# Fitting a minibinder to an L7Ae-like protein

The surface this binder covers is formed mainly by two neighbouring helices, with a greasy middle and a polar, charged rim. It belongs to a ribosomal protein L7Ae-like RNA K-turn-binding protein from Erysipelotrichaceae.

Target sequence: MNKKVVSLCQLAFRAGKVSYGSRLIPSIQTRQAKLVCLSPFCGKNRTKKLHDKCAFYHIPCLTLADWDAISKKSIQSFAILDEGFAQAILEEMKG

Starting binder, 63 residues: NFPSAADMSAEELRELAEEMLDLWESASPKLREAIKEVIIRLIKETPREKRAFLEELLRRVNQ

Structure prediction before any mutation:
């Protein structure tokens, strides 16, 4: 995975511009979430649920390799709440 | 998931500042605003004796 994507995610975490755990679904439902990121190891049911909600609310949803570099193993999904970080990550994943 | 700025070594803070500058150089205007907010927040969280690299970074991005 692109080193720049890892850095952008890490900075978003430091800035407090992410949601996870109990805050993730609400952030999708209020469209505060600008990009939803999933671990490759996220369970099938959880993955489907998040993809379905993202599709309903028109929020991009990506699976990111190198998850351990971005987040500790206890978190398997999160959302980027800042449009600048979200667009930069999406642009890097395209290339 | 990350140590607070107060708990980071001076070397770790320098590396973080260099990483943010690299992202800044190629960033869109929207991302640049977001990075600047992170720099300002990190300066507030960093003890004065360890802020030098972050303050230099803020000066560079404000040019």
């Amino acid at each position: 995975m692109n080193k720049k994507v890892v850095s952008l995610c890490q900075l978003a975490f430091r800035a407090g511009k992410v949601s996870y755990g109990s805050r993730l679904i609400p952030s999708i439902q209020t469209r505060q979430a600008k990009l939803v990121c999933l671990s490759p190891f996220c369970g099938k049911n959880r993955t489907k649920k998040l993809h379905d909600k993202c599709a309903f609310y028109h929020i991009p949803c990506l699976t990111l390799a190198d998850w351990d570099a971005i987040s500790k193993k206890s978190i398997q999904s999160f959302a980027i709440l800042d449009e600048g970080f979200a667009q930069a990550i999406l642009e890097e994943m395209k290339g | 998931n990350f140590p607070s700025a107060a708990d980071m070594s001076a070397e770790e803070l320098r590396e973080l500042a260099e990483e943010m500058l690299d992202l800044w150089e190629s960033a869109s205007p929207k991302l640049r605003e977001a990075i600047k907010e992170v720099i300002i927040r990190l300066i507030k969280e960093t003890p004065r004796e360890k802020r030098a690299f972050l303050e230099e970074l803020l000066r560079r991005v404000n040019q």

Every structure and outcome here comes from computer prediction, not from an experiment.

The binder's first helix lies along target K4, S7, L8, L11 and R14. Its second helix covers A15 and the patch around F85, while its N-terminal loop reaches Q10, F13 and R14. Each variant is built on the incumbent, the best design so far, and compared with it.

## The hydrophobic middle

The first variant combines P to S at position 3, L to E at position 16 and V to P at position 38. It is predicted to bind worse than the starting design, which stays. Binder S3 lacks the proline's backbone hydrogen bond to target R14, and E16 no longer rests against R14. Where V38 touched target L11, A15 and F85, P38 keeps only A15. Proline may also disturb the helix, but no single mutation can be blamed.

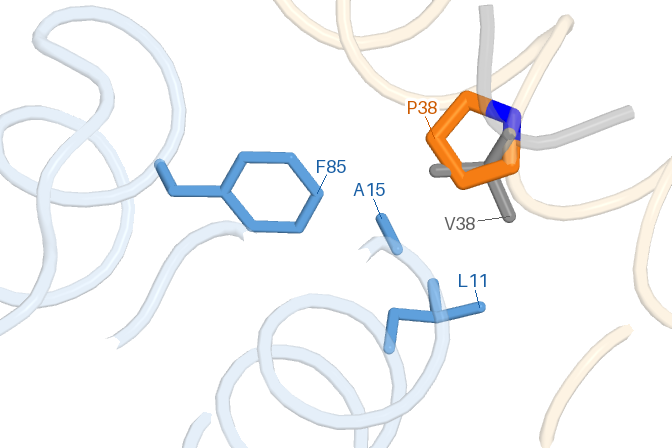
V to P at position 38 beside target L11, A15 and F85, with the old side chain gray, the new one orange and the target blue. Each close-up shows one of several predicted models, with close polar atoms joined by dashes; the discussion ignores those that don't recur across predictions.

Predicted binding after V to L at position 38 is far stronger. Leucine keeps target L11 and A15 and trades F85 for R14. Its extra reach probably fills the space beside the arginine's hydrocarbon stem, and it suits a helix better than valine does. This becomes the incumbent.

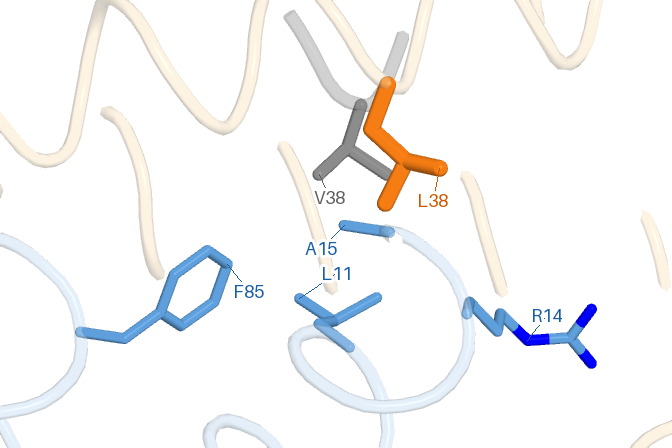
V to L at position 38, with target L11, R14, A15 and F85.

## The rim and the F85 patch

Bearing K to L at position 30, the binder is predicted to bind about as strongly as before. Both side chains lean on target E83, so the positive charge seems dispensable. K30 stays.

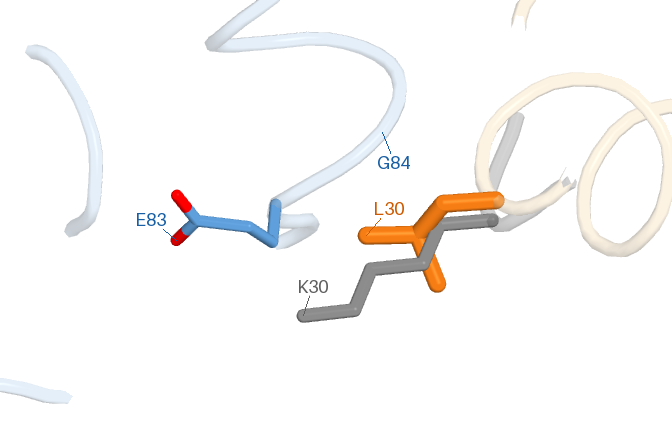
K to L at position 30, with target E83 and G84.

N to T at position 1 scores as roughly equivalent in the model. Asparagine only grazes target Y20, K72 and K73, while threonine settles against K73. A contact at the flexible chain end probably adds little, and N1 stays.

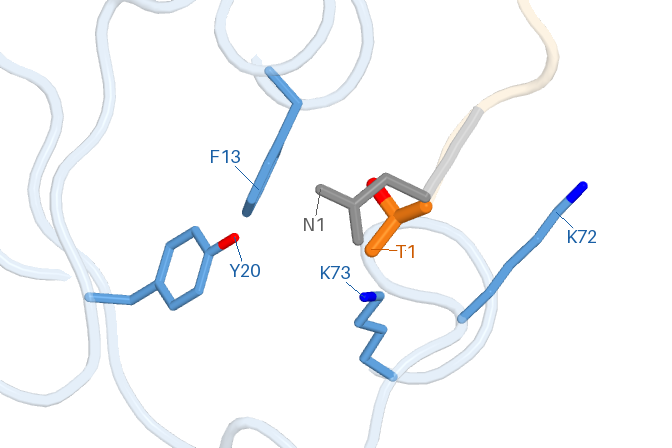
N to T at position 1, with target F13, Y20, K72 and K73.

Computed binding after L to F at position 31 is far weaker. Binder L31 sits against target L8, G84 and F85, whereas the variant yields no reliable bound structure. The site may be too snug for a rigid ring. L31 stays.

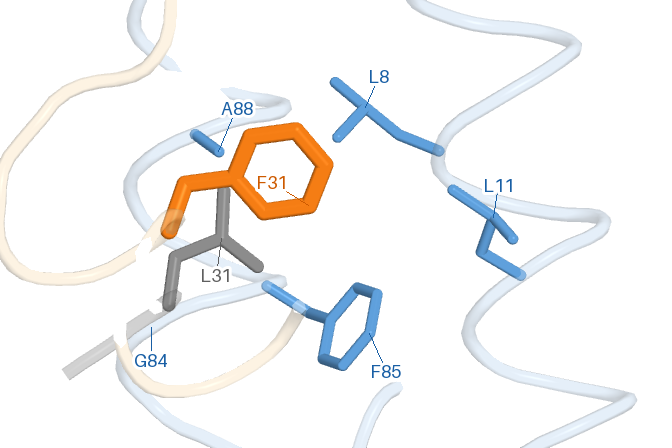
L to F at position 31, with target L8, L11, G84, F85 and A88.

## Around target R14

With P to K at position 3, expected binding is essentially unchanged. The hydrogen bond to target R14 comes from the binder's backbone, and lysine preserves it. P3 is retained.

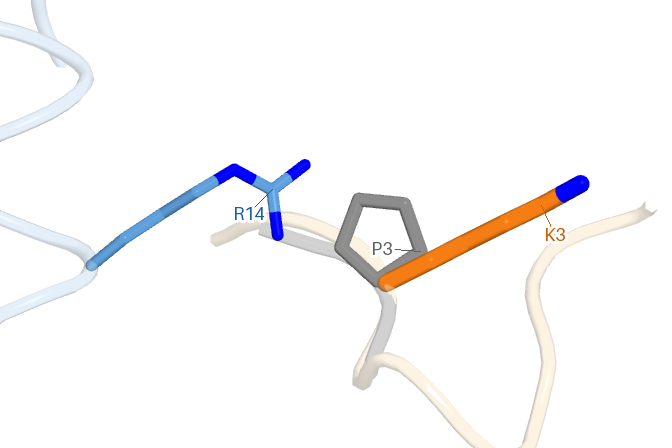
P to K at position 3, with target R14.

R to K at position 41 comes out better in the prediction. Arginine hydrogen-bonds to the backbone of target R14 and A15. Lysine keeps only the R14 bond, though it still touches A15. Both offer a positive charge to a helix end, where exposed carbonyls welcome one, so the contacts do not explain the gain. K41 joins the incumbent.

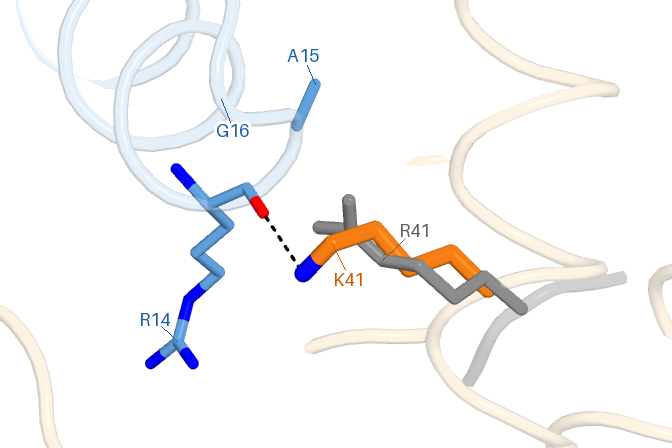
R to K at position 41, with target R14, A15 and G16.

Modelled binding after L to H at position 16 is weaker. Histidine still lies against target R14 and adds a hydrogen bond to it, but binder E19 loses its hydrogen bond and packing with target S7. The polar ring may nudge the first helix out of place. L16 stays.

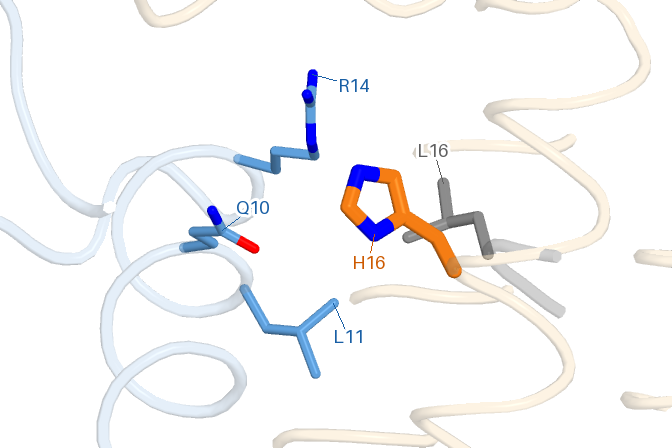
L to H at position 16, with target Q10, L11 and R14.

## Along the helices and the N-terminal loop

Bearing K to L at position 30, now alongside K41, the binder is expected to bind with similar strength. Here K30 forms a salt bridge with target E83, which leucine gives up while keeping the packing. An exposed ion pair may be worth little in competition with water. The incumbent stands.

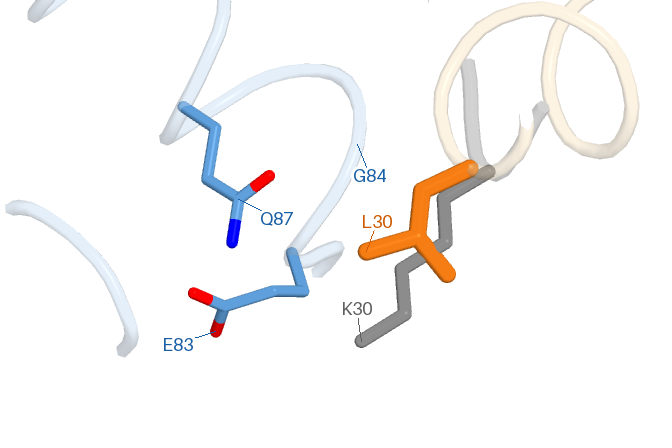
K to L at position 30, with target E83, G84 and Q87.

The next variant carries F to N at position 2, E to T at position 19 and L to N at position 31. Its predicted binding is far worse, and the model cannot place it with confidence. In the incumbent, F2 covers target Q10, F13 and R14, E19 bonds to S7, and L31 meets L8, G84 and F85. These changes strip away hydrophobic surface and shorten a hydrogen-bonding side chain, but their effects cannot be separated. None is kept.

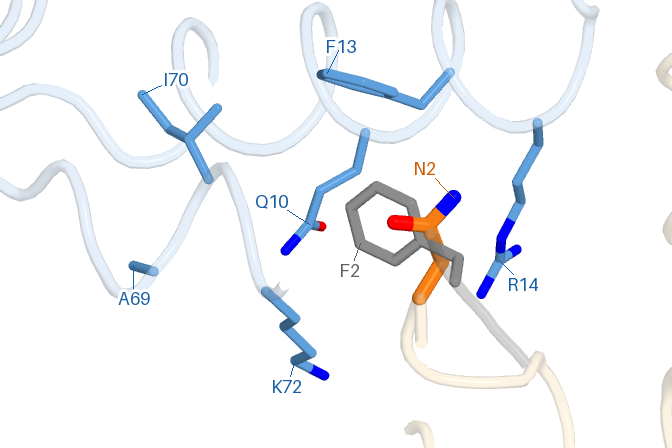
F to N at position 2, with target Q10, F13, R14, A69, I70 and K72.

Predicted binding after L to Y at position 23 is weaker. Leucine nestles against target K4 and L8. Tyrosine keeps K4 but leaves L8 for L11 and S7, hydrogen-bonding to the latter. Meanwhile, binder P3 and S26 lose their hydrogen bonds to target R14 and K4, suggesting that the larger ring shifts the binder. L23 stays.

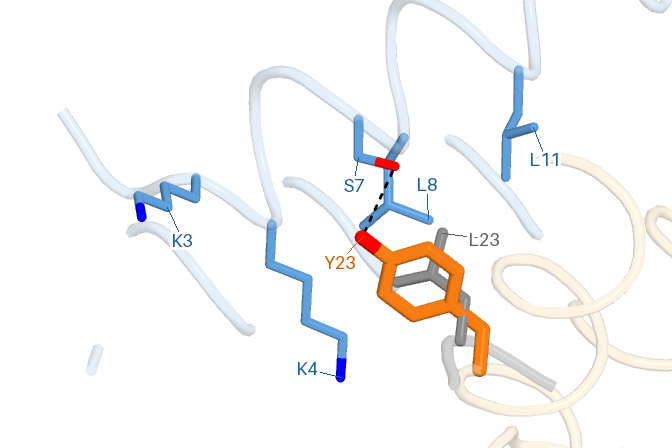
L to Y at position 23, with target K3, K4, S7, L8 and L11.

Bearing F to L at position 2, A to S at position 34 and F to H at position 53, the binder is predicted to bind more strongly. L2 keeps target Q10 and R14 but releases F13. S34 stays against target F85 and adds a hydrogen bond to D82, while position 53 has no steady target contact before or after. Binder E37 loses its salt bridge with target K17 and sits near the like-charged D82. The serine's bond is a plausible help, but nothing isolates it. All three mutations enter the incumbent.

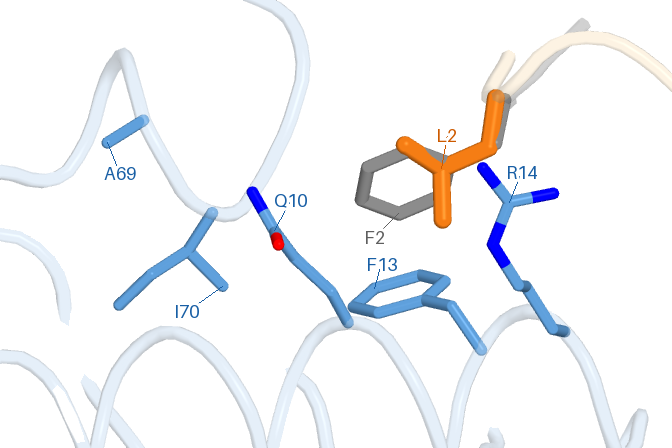
F to L at position 2, with target Q10, F13, R14, A69 and I70.

## The L11 surface and its borders

L to F at position 38 fares far worse in the model. The ring touches the same target residues as leucine: L11, R14 and A15. However, binder P3 and M8 both lose their hold on R14, so the extra bulk probably pushes its surroundings apart. L38 stays.

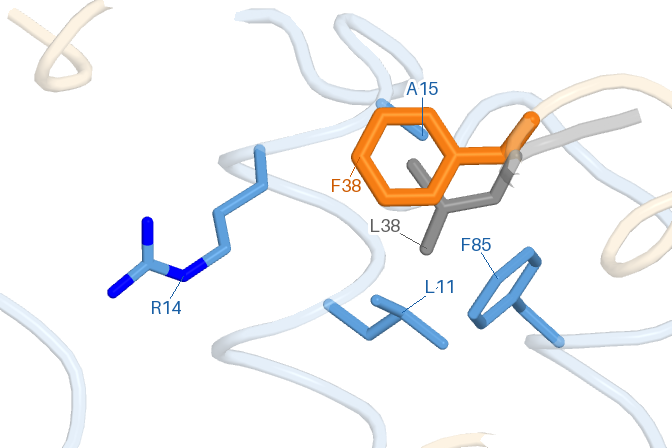
L to F at position 38, with target L11, R14, A15 and F85.

Computed binding after N to D at position 1 is about the same. Asparagine rests on target K72, and aspartate only brushes it despite their opposite charges. Again the chain end seems too loose to matter, and N1 stays.

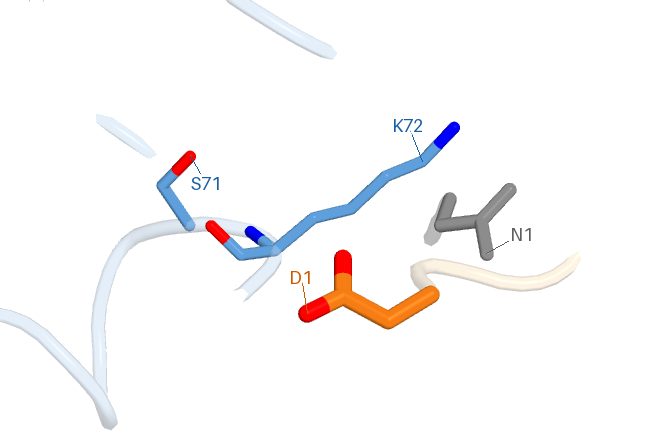
N to D at position 1, with target S71 and K72.

With L to M at position 16, L to F at position 23 and L to A at position 38, the binder is expected to bind far less strongly. M16 adds target L11 to its R14 contact, and F23 spreads from K4 and L8 onto S7 and L11. A38 loses leucine's packing, only skimming A15 and F85. The resulting gap is a likely cost, though the other mutations may contribute. The incumbent stands.

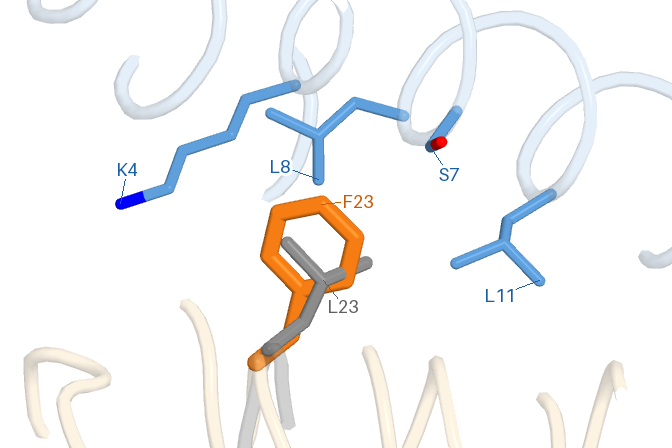
L to F at position 23, with target K4, S7, L8 and L11.

L to N at position 31, on its own, is predicted to be far worse. Leucine lies against target L8, F85 and A88, while the asparagine variant has no dependable bound arrangement. A polar amide is probably a poor match for this greasy patch. Together with the phenylalanine result, this suggests that both shape and hydrophobicity matter. L31 stays.

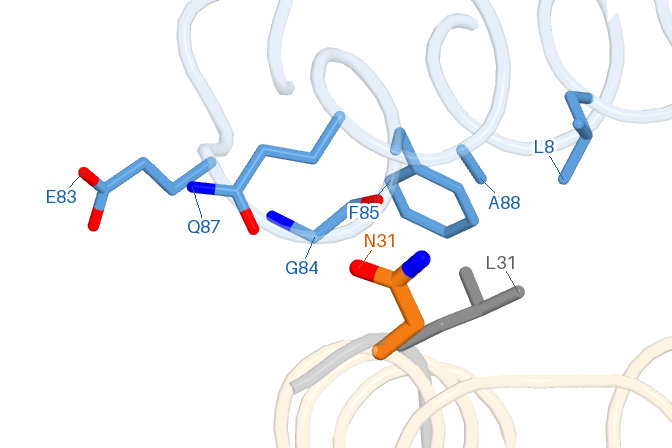
L to N at position 31, laid onto the earlier design's pose, with target L8, E83, G84, F85, Q87 and A88.

Modelled binding after K to A at position 30 is little changed. Lysine touches target E83 and G84, whereas alanine just grazes G84. Neither charge nor length appears important here, and K30 stays.

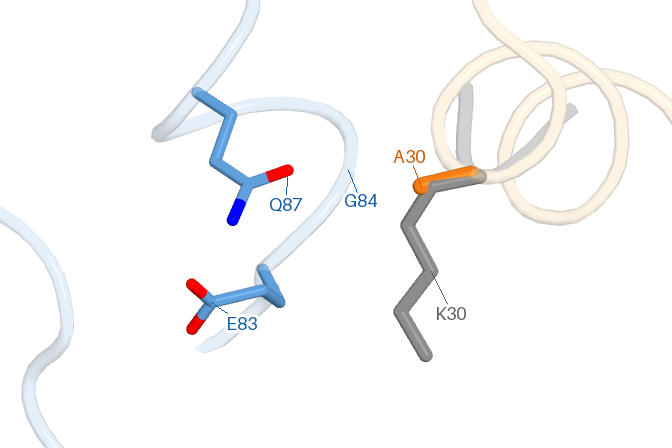
K to A at position 30, with target E83, G84 and Q87.

## What this target wants

The best design carries L2, S34, L38, K41 and H53. It is predicted to bind far better than the start, with a confidently modelled interface.

Final sequence: NLPSAADMSAEELRELAEEMLDLWESASPKLRESIKELIIKLIKETPREKRAHLEELLRRVNQ

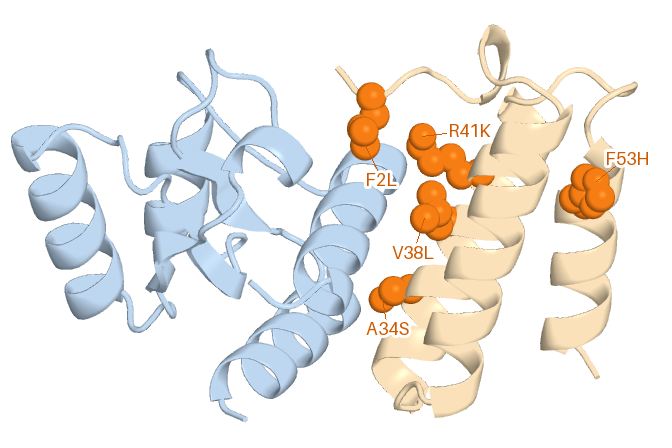
The final complex, with the target pale blue, the binder pale orange and side chains that differ from the start as orange spheres.

The predictions favor medium-sized aliphatic side chains across the middle. Binder L38 suits target L11, R14 and A15, and binder L31 suits L8, F85 and A88. Leucine is also preferred at position 23, against target K4 and L8, and at position 16, against R14.

At the rim, they favor lysine over arginine at position 41, beside the target's helix end. L2, S34 and H53 are supported only as a set. Positions 1 and 30 tolerate every single substitution tried, and position 3 accepts lysine.

They argue against aromatic rings at positions 16, 23, 31 and 38, and against a polar amide at 31. Several variants predicted to be weaker also lose the hydrogen bond from binder P3 to target R14, or from binder E19 to target S7, so a new contact that displaces either is likely a poor trade.